Interviewer: The target is a putative pre-16S rRNA nuclease: MPALILPLVDAATHWPERGGLVGLDLGTKTIGVAVSNPDRRLATGVETIQRKAFKQDAARLLAIAAERKVVGFVLGLPINMDGSEGPRAQSTRAFARNLANLTTLPIGLWDERLSTAAVERELIGMDVSRAKRAEVIDEHAAIFILQGALDRLANLRTGNG

The starting design is a 63-residue minibinder: DEEEFLRTAISSSEKFLKFVEKMYKAAKGNSKRKRRLRRLARRLIRLLKRRIRVLKKELKAHQ

In silico complex, binder last:
């Protein structure tokens, strides 16, 4: 059975009570990968995958997920600031559908407008060559995407009890 | 290992903070581009410093 693809809050109802998550920042040439601790409070970077064919990229991603024993995925959804979905958001949804055919782990879609990743991307885009030399760029967008999602889920637990 | 997780997170956050601080210091002048770069960098610096403080507090509590 294909994995569920749901908005973040709904996807969270299908994850076990404990277990880490993998967060993804999908770029045209790279996939930034972050992971959370099992109690889903903190995110850190894992690696940046240099994109090739989908099957190769997914295989590496699933190997990371298995090694880290995660229970779910969070994909940043790059919705335009006006709420419309452009080609990047459409590509993200297509990636999620293809990934769902290869795993049973529920996939949560997280609105990137609600995370710091957009700010980071804009800053890095102002000096791409310096950012490439620093070798930290794509990990941090994924970290901010995942951390934003974790913070959202934590706020719901505090507010809702 | 939670300690290793926290140390990795701290290290990567500190590396990125240094990068953003370098961009902030290099962005001189009053052009709209430079002013926006400085605004974005200041926001990220504050966020990264707060994140590092949280991570270090967690690491100390774990030890």
């Amino acid at each position: 059975m294909p994995a569920l693809i749901l908005p973040l809050v709904d996807a969270a109802t299908h994850w076990p009570e404990r277990g880490g998550l993998v967060g993804l920042d999908l770029g045209t040439k790279t996939i930034g990968v972050a992971v959370s601790n099992p109690d889903r409070r903190l995110a850190t970077g894992v690696e940046t995958i240099q994109r090739k064919a989908f099957k190769q990229d997914a295989a590496r991603l699933l190997a990371i997920a298995a090694e880290r024993k995660v229970v779910g995925f969070v994909l940043g959804l790059p919705i335009n600031m006006d709420g419309s979905e452009g080609p990047r958001a459409q590509s993200t949804r297509a990636f999620a559908r293809n990934l769902a055919n290869l795993t049973t782990l529920p996939i949560g879609l997280w609105d990137e407008r609600l995370s710091t990743a957009a700010v980071e991307r804009e800053l890095i885009g102002m000096d791409v060559s310096r950012a490439k030399r620093a070798e930290v760029i794509d990990e941090h967008a994924a970290i901010f995407i995942l951390q934003g999602a974790l913070d959202r889920l934590a706020n719901l637990r505090t507010g809702n009890g | 290992d939670e300690e290793e997780f926290l140390r990795t997170a701290i290290s990567s956050s500190e590396k990125f903070l240094k990068f953003v601080e370098k961009m902030y210091k290099a962005a001189k002048g009053n052009s709209k581009r430079k002013r926006r770069l400085r605004r974005l960098a200041r926001r990220l610096i504050r966020l990264l410093k707060r994140r590092i403080r949280v991570l270090k507090k967690e690491l100390k509590a774990h030890q």

How does it sit?

Designer: Every structure and binding outcome here is computed rather than measured. Two helices lie against the target. On the first, Phe5 nestles among target residues 35–37 and 42–44, while Phe16 meets target His140 and Phe144. The second lays leucines along the target's Thr116–Met126 stretch and forms salt bridges with target Glu122 and Arg41.

Interviewer: With that as the parent sequence, does mutating phenylalanine 5 to tyrosine disrupt association?

Designer: Yes, severely, in the prediction. Of the ring's contacts, only target Thr44 remains, and binder Ala9 loses its backbone hydrogen bond there. The site probably cannot accommodate the added hydroxyl.

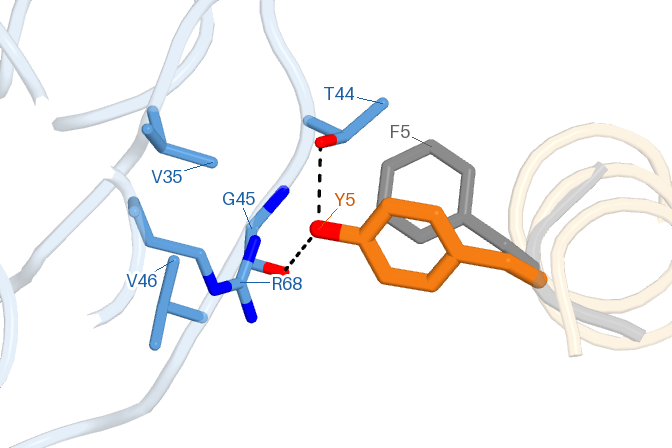
Phenylalanine 5 (gray) to tyrosine (orange), with target Val35, Thr44 and Arg68 (blue), the old binder overlaid on the new pose. The close-ups each come from a single predicted structure, whose polar contacts are dashed; the text follows the consensus of the predictions, so the two can differ.

Interviewer: Does serine 13 to valine make a tighter or looser binder?

Designer: Much looser, as modelled. Serine grazes target His140, whereas valine finds no steady partner. Contacts shift elsewhere too, with binder Leu40 leaving target Val119 and Leu123.

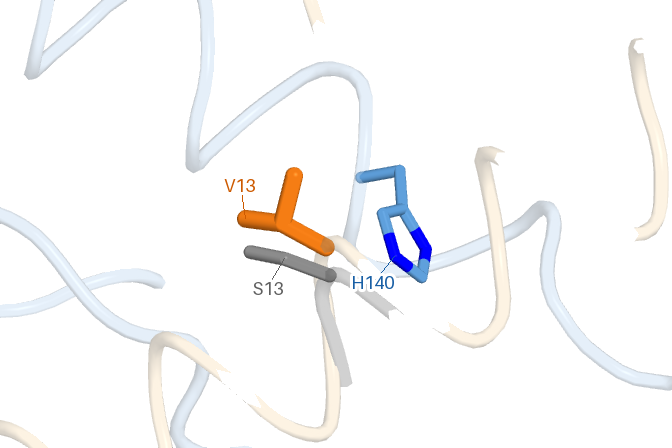
Serine 13 to valine, with target His140.

Interviewer: Imagine combining phenylalanine 5 to tyrosine, threonine 8 to isoleucine and arginine 36 to lysine. How does affinity compare?

Designer: Predicted affinity is far lower, with no reliable placement. Arg36 originally pairs with target Glu122, but the tyrosine, harmful alone, could be explanation enough.

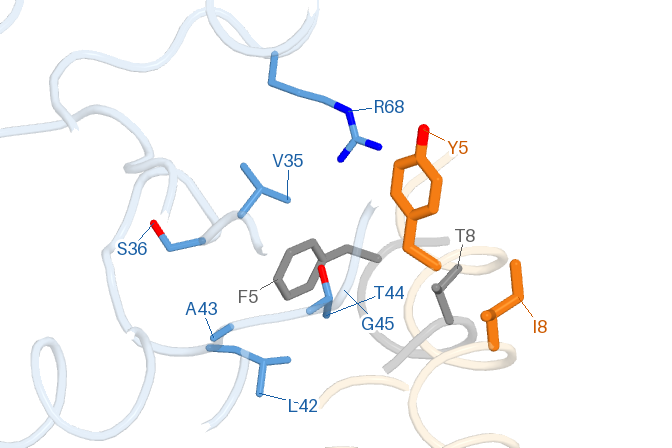
Phenylalanine 5 to tyrosine and threonine 8 to isoleucine, with target Val35, Leu42 and Thr44.

Interviewer: Does the serine 12 to leucine variant bind less well?

Designer: No, it is predicted to bind better. This first-helix position keeps its backbone hydrogen bond to target His140 and now rests against target Gly45, probably filling space serine leaves empty. It becomes the parent sequence.

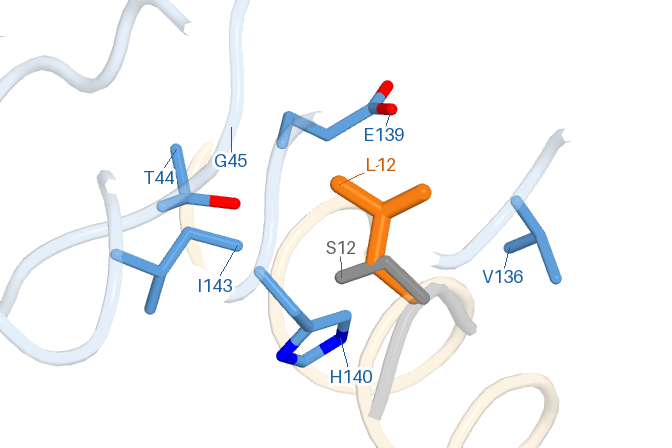
Serine 12 to leucine, with target Gly45, His140 and Ile143.

Interviewer: Does leucine 55 to phenylalanine disrupt association?

Designer: Yes, modelled association suffers greatly. Leucine, late in the second helix, sits against target Leu42. A rigid ring may be too bulky there, though the variant's placement is uncertain.

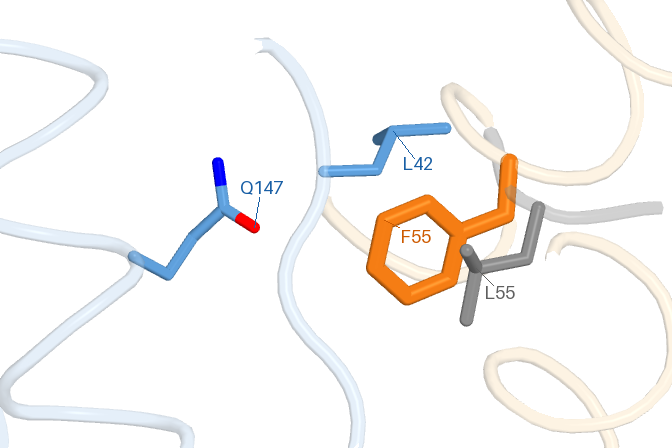
Leucine 55 to phenylalanine, with target Leu42 and Gln147.

Interviewer: Take leucine 6 to valine, valine 20 to isoleucine and leucine 37 to arginine. Tighter or looser?

Designer: Neither; predicted affinity roughly matches. Position 6 still brushes target Leu42, and position 20 still meets target Leu123. Arg37 retains target Leu123 and Met126 and adds a salt bridge to target Asp127, without net benefit for the trio. The parent sequence stays.

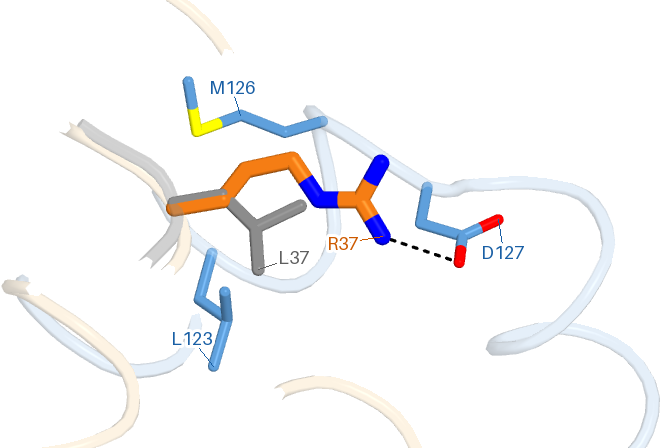
Leucine 37 to arginine, with target Leu123, Met126 and Asp127.

Interviewer: Suppose only lysine 15 to tryptophan differs. How does affinity compare?

Designer: It is predicted to be far lower, with no dependable pose. Lysine only skims target Val136, so its contacts don't explain the drop.

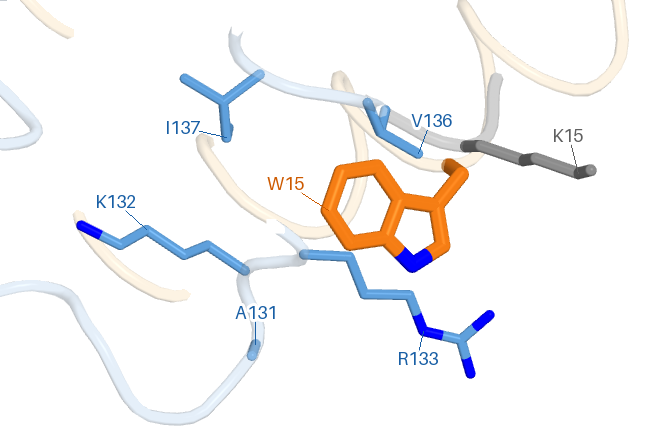
Lysine 15 to tryptophan, with target Arg133, Val136 and Ile137.

Interviewer: With phenylalanine 19 to leucine, does it bind less well?

Designer: No, about as well, as computed. Leucine keeps target Arg130 and Ile137 but gives up target Ala131 and Ala134. Gains elsewhere, including binder Leu12 against target Ile143, may compensate. The mutation isn't kept.

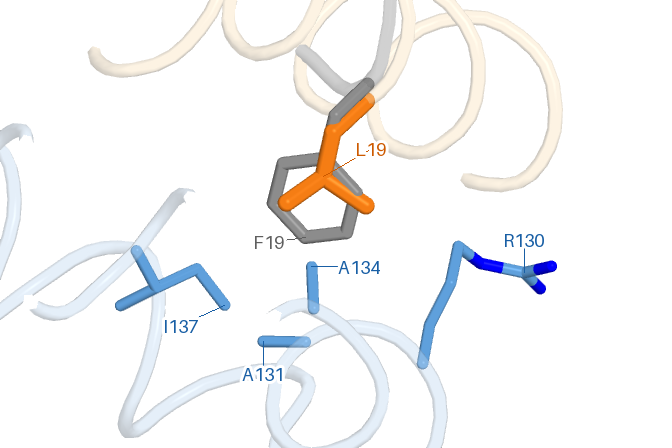
Phenylalanine 19 to leucine, with target Arg130, Ala131, Ala134 and Ile137.

Interviewer: Do phenylalanine 5 to tyrosine, arginine 36 to asparagine and alanine 41 to glycine disrupt association?

Designer: Yes, the predicted loss is large, and no convincing pose emerges. Besides the tyrosine, asparagine lacks the charge for target Glu122, and glycine removes a methyl facing target Leu123. This step cannot separate their effects.

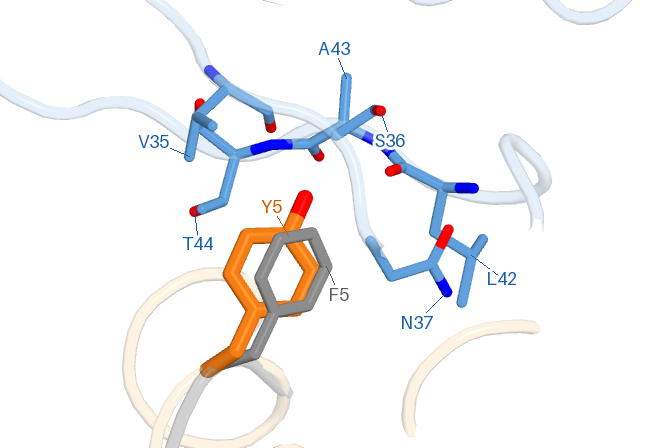
Phenylalanine 5 to tyrosine, overlaid on the earlier pose, with target Val35, Asn37 and Leu42.

Interviewer: Is binding tighter or looser with phenylalanine 19 to leucine, arginine 43 to leucine and leucine 48 to histidine?

Designer: Far looser, by prediction. Leu19 now merely grazes target Val136, and position 43 remains marginal beside target Val119. His48 still meets target Phe144, where its polarity may be unwelcome, but that mutation isn't isolated.

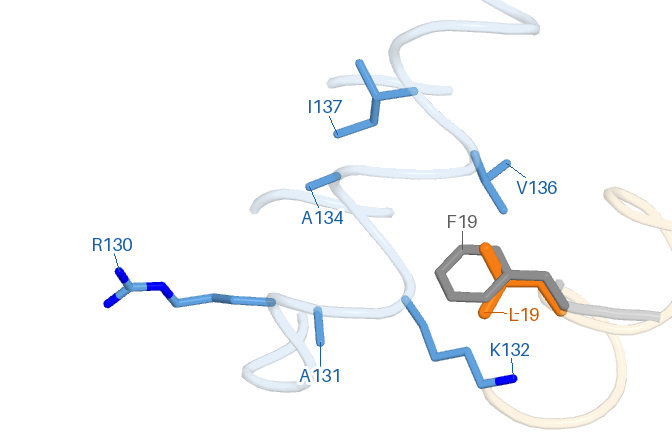
Phenylalanine 19 to leucine, with target Arg130, Ala134 and Val136.

Interviewer: Picture glutamate 2 to histidine alone. What happens to affinity?

Designer: Computed affinity falls sharply. Glutamate lightly contacts target Asn37 and Arg41; histidine brushes only the former. Losing negative charge near that arginine may matter, though such faint contacts explain little.

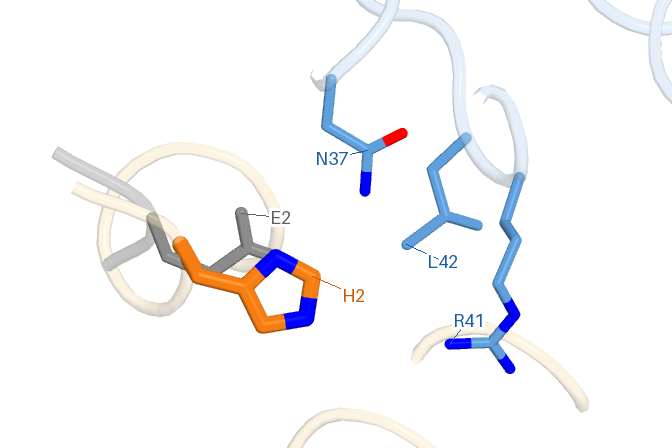
Glutamate 2 to histidine, with target Asn37, Arg41 and Leu42.

Interviewer: Does the alanine 41 to tyrosine variant bind less well?

Designer: Yes, less well in the model. Both residues touch target Leu123, but binder Phe19 shifts from target Arg130, Ala131 and Ala134 to Arg133 and Val136. The added bulk seems to disturb the neighbouring helix's fit.

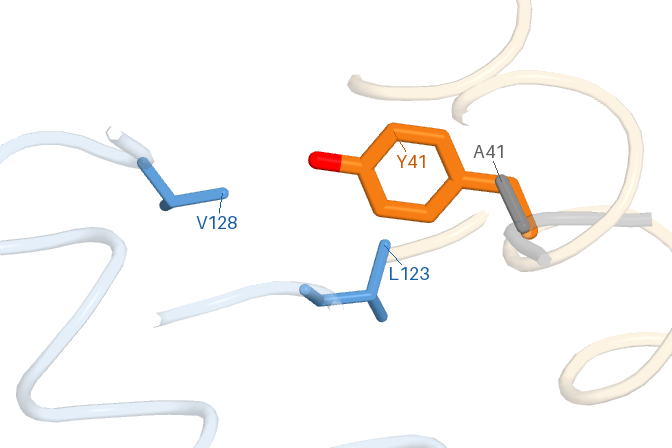
Alanine 41 to tyrosine, with target Leu123 and Val128.

Interviewer: Does threonine 8 to alanine disrupt association?

Designer: Yes, strongly, as predicted. Threonine skims target Thr44 and Gly45, alanine only Thr44. That small difference doesn't account for the loss.

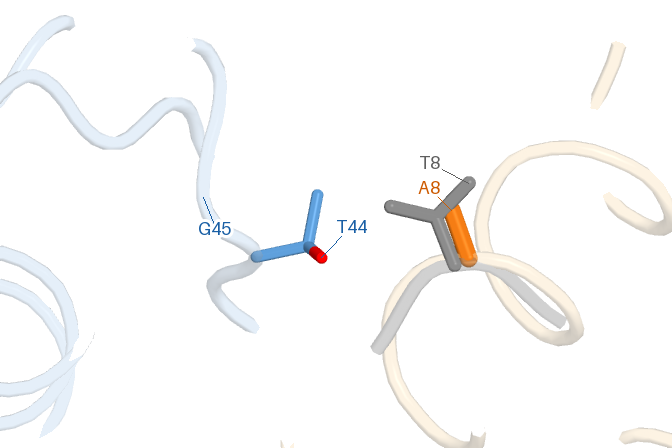
Threonine 8 to alanine, with target Thr44 and Gly45.

Interviewer: And glutamate 58 to aspartate, tighter or looser?

Designer: Looser, as modelled. The salt bridge to target Arg41 survives, so the shorter side chain may simply make it with poorer geometry.

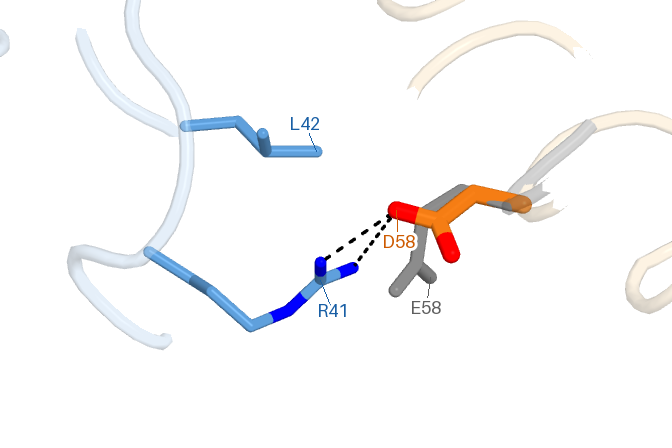
Glutamate 58 to aspartate, with target Arg41 and Leu42.

Interviewer: Imagine just phenylalanine 5 to histidine. How does affinity compare?

Designer: Expected affinity is much lower, without a trustworthy pose. Like tyrosine, histidine adds polarity, suggesting that the site around target Val35 and Leu42 prefers a nonpolar ring.

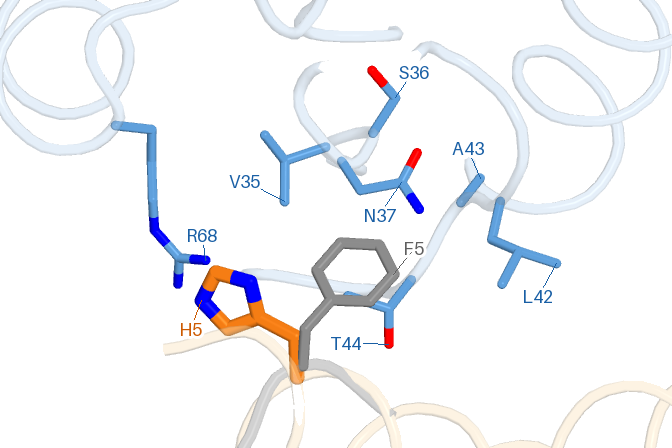
Phenylalanine 5 to histidine, overlaid on the earlier pose, with target Val35, Leu42 and Thr44.

Interviewer: Does it bind less well with leucine 6 to glutamate, methionine 23 to glutamine and arginine 51 to aspartate?

Designer: Yes, far less well by prediction, and its placement is unresolved. In the parent sequence, Met23 lies against target Leu123, Asp127 and Arg130, while Arg51 hydrogen-bonds to the target's Gln147 and Ala43 backbone. Short, acidic aspartate probably cannot replace those bonds, though any of the mutations could contribute.

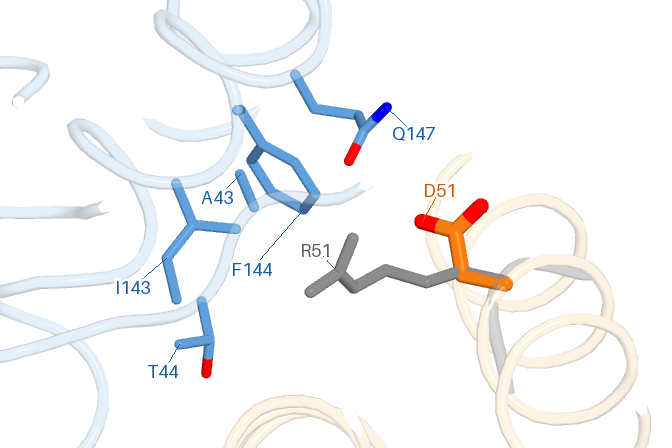
Arginine 51 to aspartate, overlaid on the earlier pose, with target Ala43 and Gln147.

Interviewer: Do phenylalanine 16 to valine, alanine 26 to leucine and leucine 37 to alanine disrupt association?

Designer: Yes, predicted association is much weaker, with no settled pose. Phe16 normally contacts target Glu120, Ile137, His140 and Phe144, Leu37 covers target Leu123 and Met126, and Ala26 just reaches target Arg130. Shrinking both large residues plausibly strips away nonpolar packing.

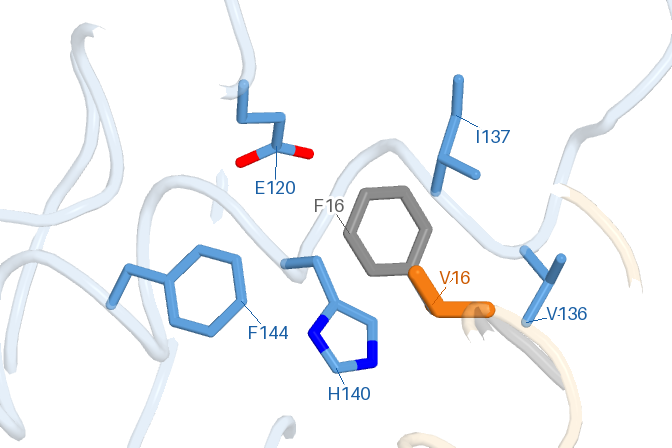
Phenylalanine 16 to valine, overlaid on the earlier pose, with target Glu120, His140 and Phe144.

Interviewer: Take lysine 22 to alanine, leucine 37 to methionine and leucine 47 to valine. Tighter or looser?

Designer: Tighter, as predicted, so this becomes the parent sequence. Position 22 has no steady target contact either way. Met37 keeps target Met126 but loses Leu123, and Val47 grazes target Phe144 as well as Thr116. Binder Phe16 and Phe19 trade target Ile137 for Val136. These shifts don't clearly explain the gain, and no single mutation can be credited.

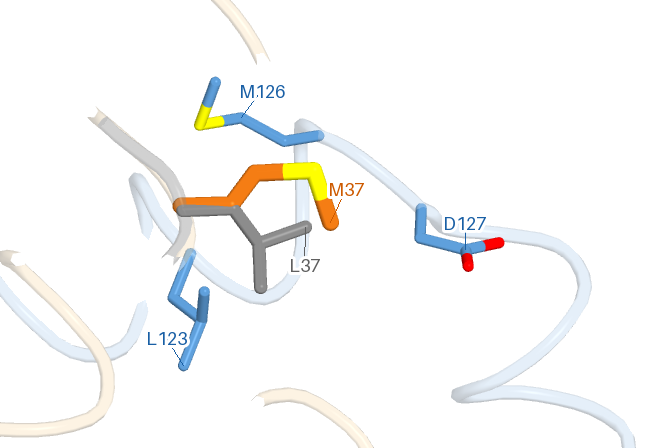
Leucine 37 to methionine, with target Leu123, Met126 and Asp127.

Interviewer: Which design is best overall?

Designer: The one carrying Leu12, Ala22, Met37 and Val47, predicted to bind far better than the start: DEEEFLRTAISLSEKFLKFVEAMYKAAKGNSKRKRRMRRLARRLIRVLKRRIRVLKKELKAHQ

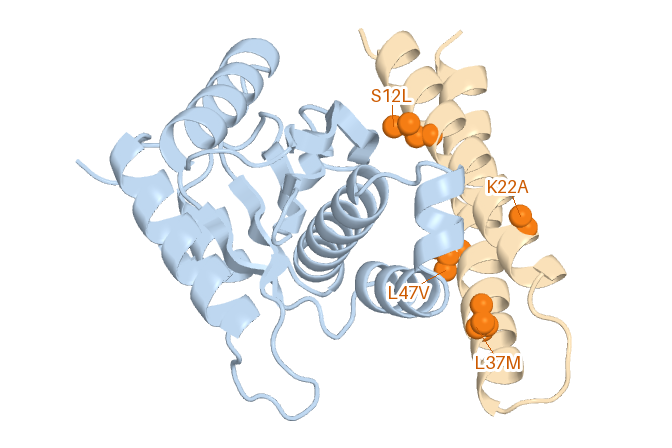
The final complex, target pale blue and binder pale orange, with side chains changed from the start as orange spheres.

Interviewer: What does this target want from a binder?

Designer: On the first helix, the predictions favor phenylalanine at 5 against the target's strands, leucine at 12 over target Gly45, and large nonpolar residues at 16, 19 and 23, with leucine tolerated at 19 as a lone mutation. On the second, they favor nonpolar side chains at 37, 40, 44 and 48, covering target Val119, Leu123, Met126 and Phe144, and leucine at 55. Around these, Arg36 and Glu58 form salt bridges, while Arg33 and Arg51 hydrogen-bond to the target's backbone.

They disfavor polar rings at 5, bulky aromatics at 15, 41 and 55, and a shorter acid at 58. They also favor keeping Glu2, Thr8 and Ser13, where contacts are faint yet each replacement tried is costly.